# Substitutions in a minibinder against a Bacillus cytotoxicus chemotaxis protein

The target was a methyl-accepting chemotaxis protein from Bacillus cytotoxicus.

Target sequence: MGQVATGNLTIRTSYTSKDEQSKESAKEINHLIQSLQQDTQHTVLVMKRGTEKAVEGKESALTAERAMEDINRITSQIQAVSVAAEEISAATEEVNVYPSEVSEN

Starting binder sequence: SADDLLALLDELEAMLDKIIDDLDELIAYLDDLDSENAKEAKKLAKKSIKKVKKIKKYVKKIAKAVKDSQ

A model of the two together, with the target as the first chain:
Amino acid sequence: MGQVATGNLTIRTSYTSKDEQSKESAKEINHLIQSLQQDTQHTVLVMKRGTEKAVEGKESALTAERAMEDINRITSQIQAVSVAAEEISAATEEVNVYPSEVSEN
Amino acid sequence: SADDLLALLDELEAMLDKIIDDLDELIAYLDDLDSENAKEAKKLAKKSIKKVKKIKKYVKKIAKAVKDSQ
């Protein structure tokens, strides 16, 4: 809908304002994902250290193993989230595309 | 396209909900463990839930902005 042939800066400014909010939100999502990855890696190390110490109570060892399985699955899920967040960042940049030569039908 | 972005945001929200469910399950396992390392891991898991919920909040903000610009 933006009529770009004239270079109307008012239209770009309004459009950019909404796109800036989306870009800021995408930036915050990426920061939170990086923090999640760090926390998850710390959780893996904490539990790996605890499992090495817990040793012989078979019920405790089984529960610790199940917790480690969950942590590993969560780590994989967060990586998939990171990929999705990158796609969302790229898509929000496309919404920021300045008006093009393509006519609106 | 806006429709593609909305679909990605819906997918991400579903993934985040799954992560919250798995974190809740993890916390239940950690509650059964009587160790200092399990207590520390539980604290980290709870922090992670808070961060995931905050990500969901930003996902919804982007979705609203996209819908409002249509």

All structures and binding outcomes here are computed predictions, with no experimental measurements behind them.

Step 1. Binder leucine 23, which lay against target Ile74 from the first helix, was changed to tyrosine. With this substitution, the binder was predicted to bind better, and it became the best design so far. Tyr23 kept the Ile74 contact and added a hydrogen bond to target Thr40, probably benefiting from a hydroxyl on a long, mostly nonpolar side chain.

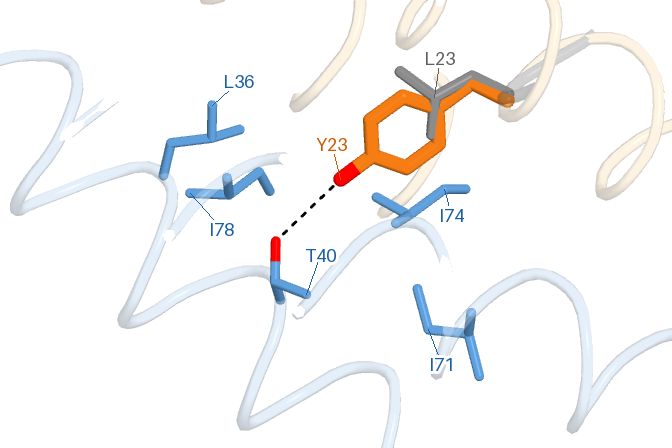
Leucine 23 to tyrosine near target Thr40 and Ile74, with the old side chain gray, the new one orange and target residues blue. Throughout, dashed lines are the polar contacts of just the one model drawn; the description keeps to bonds found in a majority of the models.

Step 2. Binder leucine 9 was changed to methionine and lysine 51 to arginine. Leu9 had touched target Ile88, while Lys51 had formed a hydrogen bond to target Ser35 and a salt bridge to Asp39. Introducing the pair lowered predicted binding sharply, and it was discarded. Both new residues retained those interactions, so the contacts did not explain the loss.

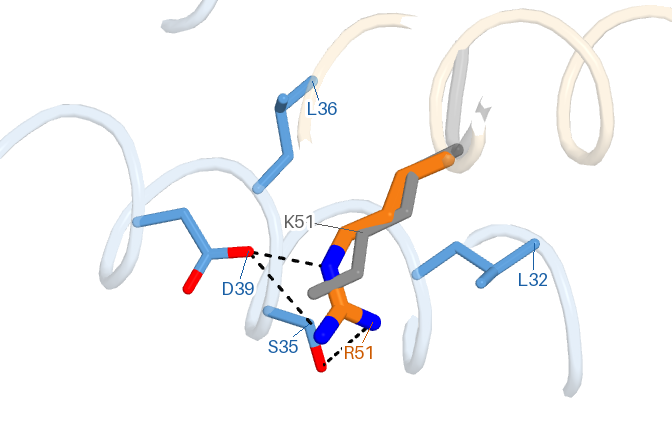
Lysine 51 to arginine beside target Ser35, Leu36 and Asp39.

Step 3. Binder tyrosine 23, which contacted target Thr40 and Ile74, was returned to leucine, and serine 69, which rested on target Val97 and Tyr98, became aspartate. The combination was predicted to be highly detrimental and was dropped. Leu23 lost the Thr40 hydrogen bond, and Asp69 only grazed target Lys18. Step 1 suggested that removing the tyrosine contributed, but the aspartate's share was unknown.

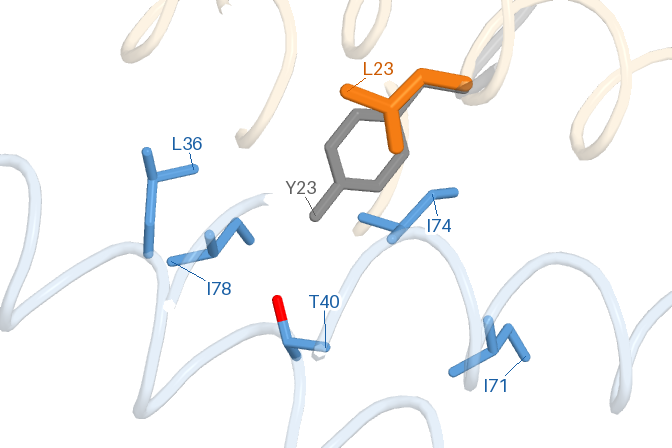
Tyrosine 23 to leucine near target Thr40 and Ile74.

Step 4. Binder alanine 2, at the fringe of target Val95, was changed to serine, and isoleucine 19, set against target Gln77 and Ile78, to leucine. Modelling suggested essentially unchanged binding, and neither was kept. Ser2 stayed peripheral, while Leu19 preserved both contacts and reached target Ile74. Either branched hydrocarbon seemed to fit there.

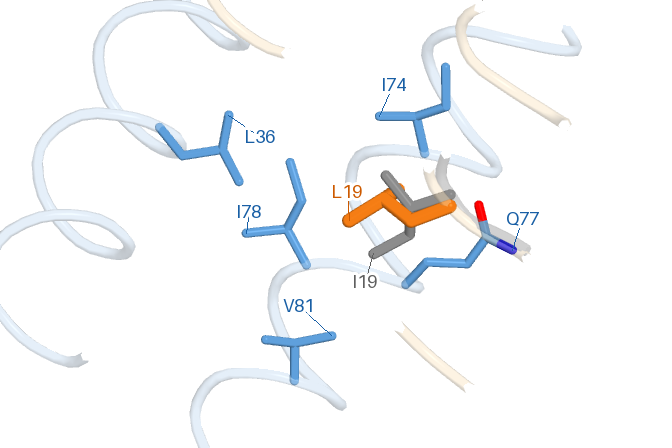
Isoleucine 19 to leucine among target Ile74, Gln77 and Ile78.

Step 5. Binder aspartate 32 was changed to glutamate and leucine 44 to isoleucine. Asp32 had scarcely reached target Ser60 and Thr63, and Leu44 had leaned on target His42 and Thr43. The pair was a predicted gain for binding, and both were carried forward. The longer Glu32 hydrogen-bonded to Thr63, and Ile44 contacted target Asp39 and His42. Binder Ser48 gained a hydrogen bond to Asp39, and binder Glu25 a salt bridge to target Arg73. These additions may have outweighed the loss of binder Tyr23's bond to target Thr40, although neither substitution could be credited alone.

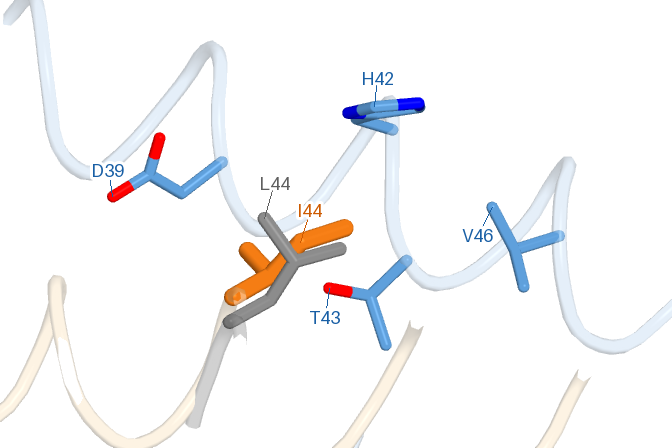
Leucine 44 to isoleucine beside target Asp39, His42 and Thr43.

Step 6. Binder lysine 18, which brushed target Gln77, was changed to glycine, and tyrosine 29, which covered target Thr63, Arg66, Ala67 and Asp70, to lysine. Given both, the binder was expected to bind about as well as the best design so far, which was retained. Gly18 remained marginal. Lys29 gave up Thr63 but formed a salt bridge to Asp70, possibly compensating for the missing ring.

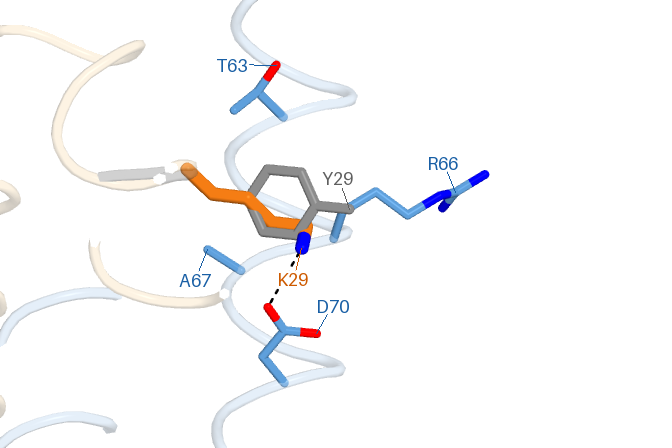
Tyrosine 29 to lysine against target Thr63, Arg66, Ala67 and Asp70.

Step 7. Binder glutamate 40 was changed to isoleucine and lysine 51 to glycine. Glu40 had touched target Val46, and Lys51 had spanned target Leu32, Ser35, Leu36 and Asp39. Introducing these lowered predicted binding, and they were set aside. Ile40 still met Val46, but Gly51 kept only a faint contact with Leu32. Losing the lysine's packing and polar bonds was a plausible, unisolated cause, even though binder Lys47 took up a salt bridge to Asp39.

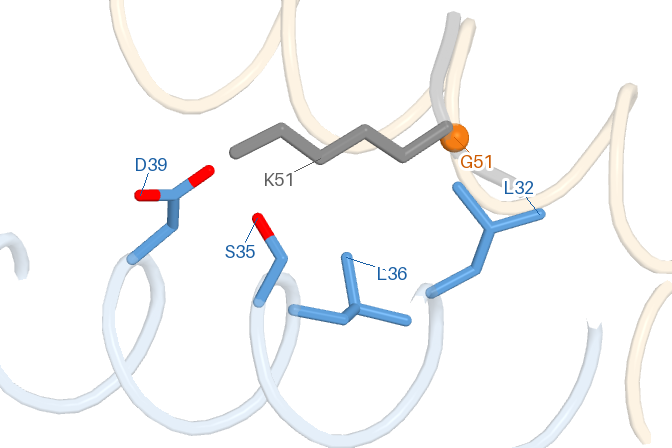
Lysine 51 to glycine near target Leu32, Ser35, Leu36 and Asp39.

Step 8. Binder tyrosine 29, lying across target Thr63, Arg66, Ala67 and Asp70, was changed to aspartate, and asparagine 37, against target Val46 and Gly50, to serine. The pair was predicted to be severely detrimental and was rejected. The variant could not be placed reliably on the target, leaving its contacts unknown. Because lysine had been tolerated at 29, a short acid repelled by Asp70 was a reasonable suspect, but Ser37 could also have contributed.

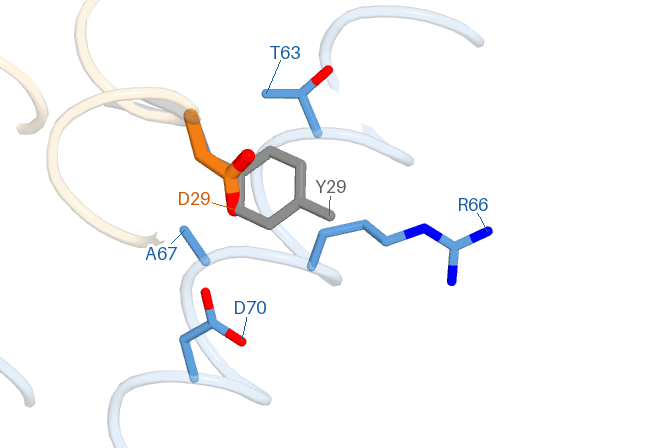
Tyrosine 29 to aspartate, overlaid on the earlier design's pose, near target Arg66, Ala67 and Asp70.

Step 9. Binder serine 48, a second-helix residue hydrogen-bonded to target Asp39, was changed to leucine. Modelling suggested much poorer binding, so the serine stayed. Leu48 pressed against target Leu36 and Asp39, and binder Leu26 lost touch with target Ile74. The bulkier side chain probably crowded the site while depriving the carboxylate of a polar partner.

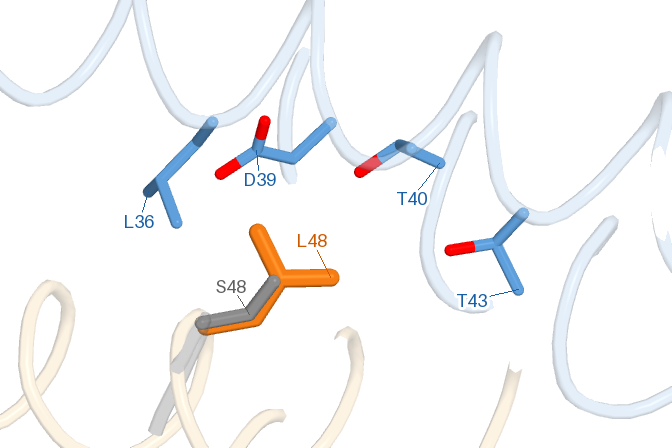
Serine 48 to leucine beside target Leu36, Asp39 and Thr43.

Step 10. Binder aspartate 4, which had no persistent contact with the target, was changed to glutamate. The substitution was binding-neutral in the prediction and was not adopted. Glu4 was equally uninvolved, as seemed natural for a charge-preserving exchange away from the interface.

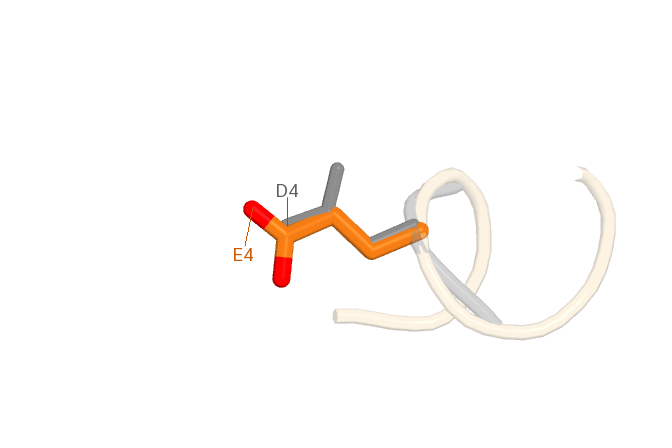
Aspartate 4 to glutamate, with no target residue near enough to be drawn.

Step 11. Binder alanine 65, late in the second helix and just within reach of target Lys18 and Ser22, was changed to asparagine. So modified, the binder was expected to bind better, and it became the best design so far. Asn65 lay against target Lys18 and hydrogen-bonded to its backbone and to Ser22. The amide apparently engaged polar groups that a methyl could not.

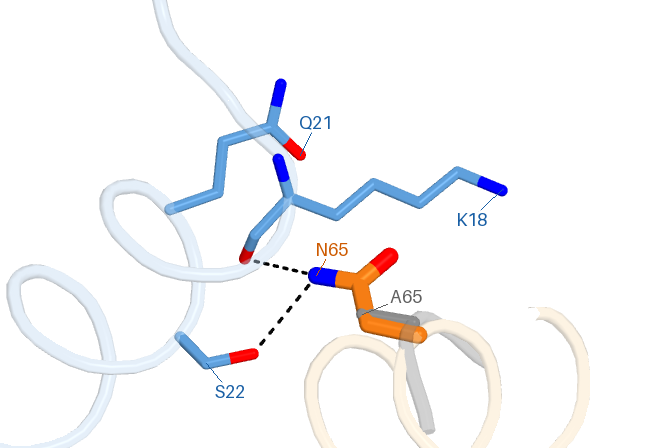
Alanine 65 to asparagine near target Lys18, Gln21 and Ser22.

Step 12. Binder serine 1, which made no lasting target contact, was changed to aspartate. This left predicted binding intact and was not carried forward. Asp1 also found no partner, so the charge at the chain end probably mattered little.

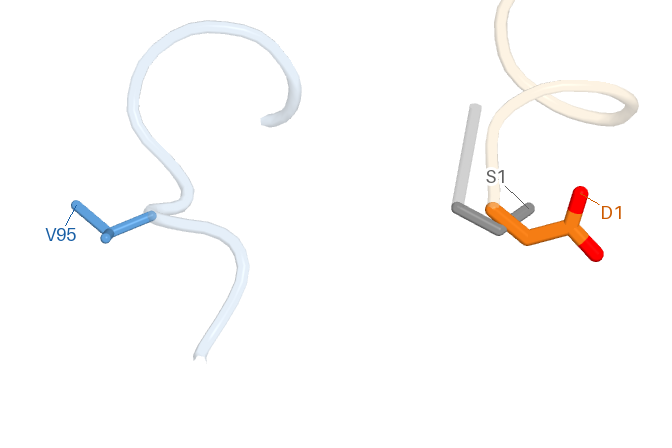
Serine 1 to aspartate, shown with target Val95.

Step 13. Binder leucine 8, which rested on target Glu87 and Ile88, was changed to isoleucine. The substitution was predicted to be neutral, and the leucine remained. Ile8 made the same contacts, although binder Leu12 slipped off Ile88. Similar size and hydrophobicity appeared to suffice.

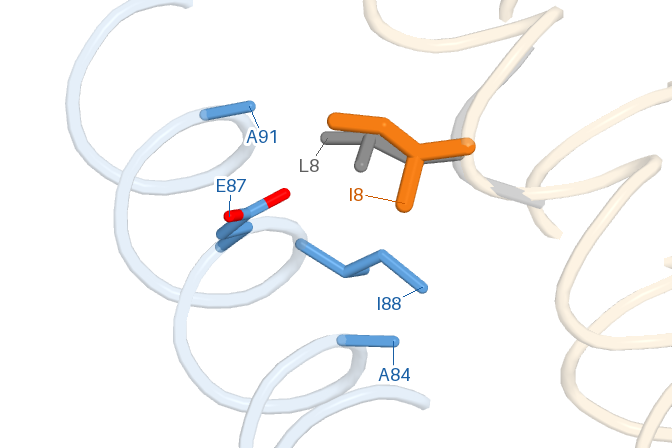
Leucine 8 to isoleucine beside target Glu87 and Ile88.

Step 14. Binder isoleucine 55, seated on target Ile29 and Leu32, was changed to lysine. Modelling suggested far poorer binding, and the variant was discarded. No dependable bound arrangement emerged. The likely reason was the cost of burying a charge among hydrocarbon side chains.

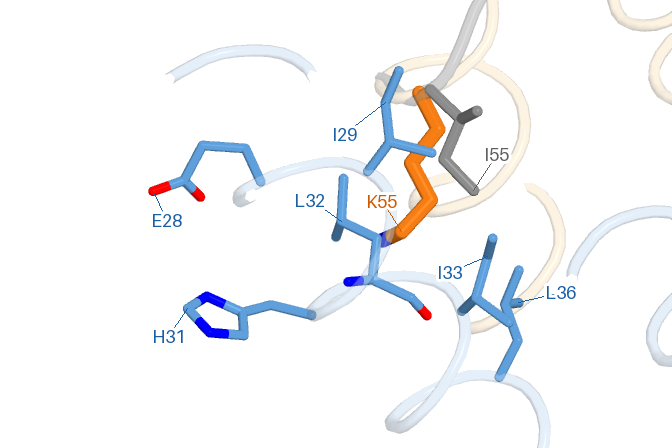
Isoleucine 55 to lysine, overlaid on the earlier design's pose, near target Ile29, Leu32 and Leu36.

Step 15. Binder leucine 8, against target Glu87 and Ile88, was changed to asparagine, and isoleucine 62, against target Ser22, Ser25 and Ala26, to tyrosine. The pair was a large predicted loss for binding and was not kept. Asn8 retained only Ile88. Tyr62 left Ser25 and Ala26, reached target Ile88 and hydrogen-bonded to Thr92, while binder Asn65 lost its bond to Ser22. A polar group on a hydrophobic patch, an oversized ring, or both may have been responsible.

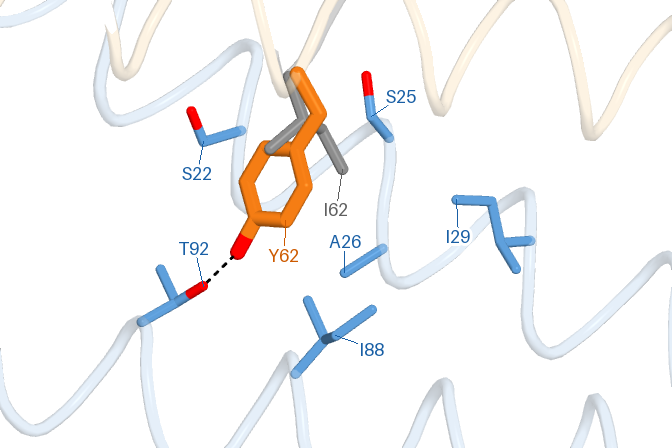
Isoleucine 62 to tyrosine among target Ser22, Ser25, Ala26, Ile88 and Thr92.

Step 16. Binder leucine 26, which met target Ala67, Asp70, Ile71 and Ile74, was changed to phenylalanine, and lysine 61, which skimmed target Ser25, to isoleucine. With both, the binder was predicted to bind better, and they were retained. Phe26 exchanged Ile74 for target Thr43, and Ile61 settled against target Gln21. The ring may have filled the space between target helices more fully, but the two effects were not separated.

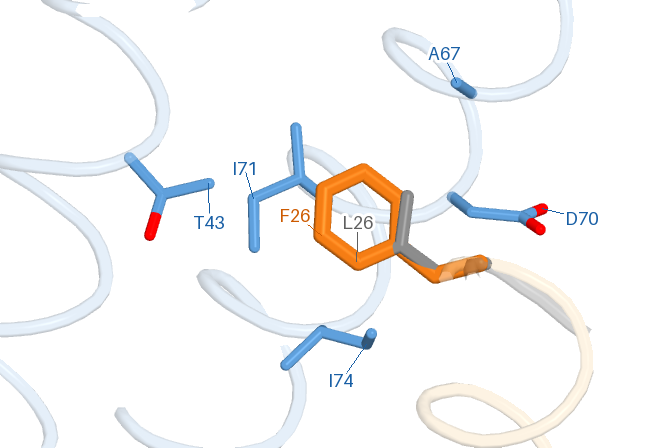
Leucine 26 to phenylalanine among target Thr43, Ala67, Asp70, Ile71 and Ile74.

The design from step 16 was the best overall, with a confidently modelled interface and far better predicted binding than the start. It carried Tyr23, Phe26, Glu32, Ile44, Ile61 and Asn65.

Final binder sequence: SADDLLALLDELEAMLDKIIDDYDEFIAYLDELDSENAKEAKKIAKKSIKKVKKIKKYVKIIAKNVKDSQ

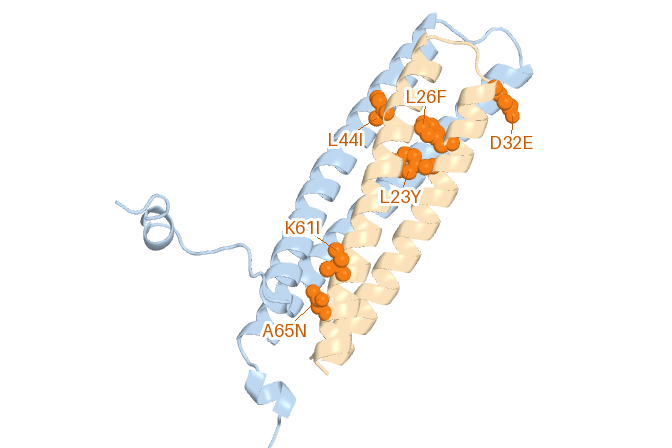
The final complex, with the target pale blue, the binder pale orange and side chains that differ from the start as orange spheres.

Overall, the predictions favored two binder helices with nonpolar contact faces and well-placed polar groups. On the first helix, aliphatic residues at binder positions 5, 8, 9, 12, 15, 16 and 19 covered the target from Gln77 to Ala91, although most were never varied. Tyrosine was preferred to leucine at binder position 23, and position 29 accepted tyrosine or lysine beside target Asp70. Phenylalanine at 26 and glutamate at 32 were each favored as part of a pair, with isoleucine at 61 and 44 respectively.

On the second helix, the predictions favored a small polar residue at binder position 48 and lysine at 51, both facing target Asp39. They also favored a hydrophobic residue at 55 against target Ile29 and Leu32, and an amide at 65 near target Lys18 and Ser22. The clearest things to avoid were nonpolar bulk at binder position 48 and a positive charge at 55. Asparagine at 8, methionine at 9, aspartate at 29 or 69, serine at 37, isoleucine at 40, arginine or glycine at 51 and tyrosine at 62 were disfavored only in combinations, so their individual costs remained uncertain.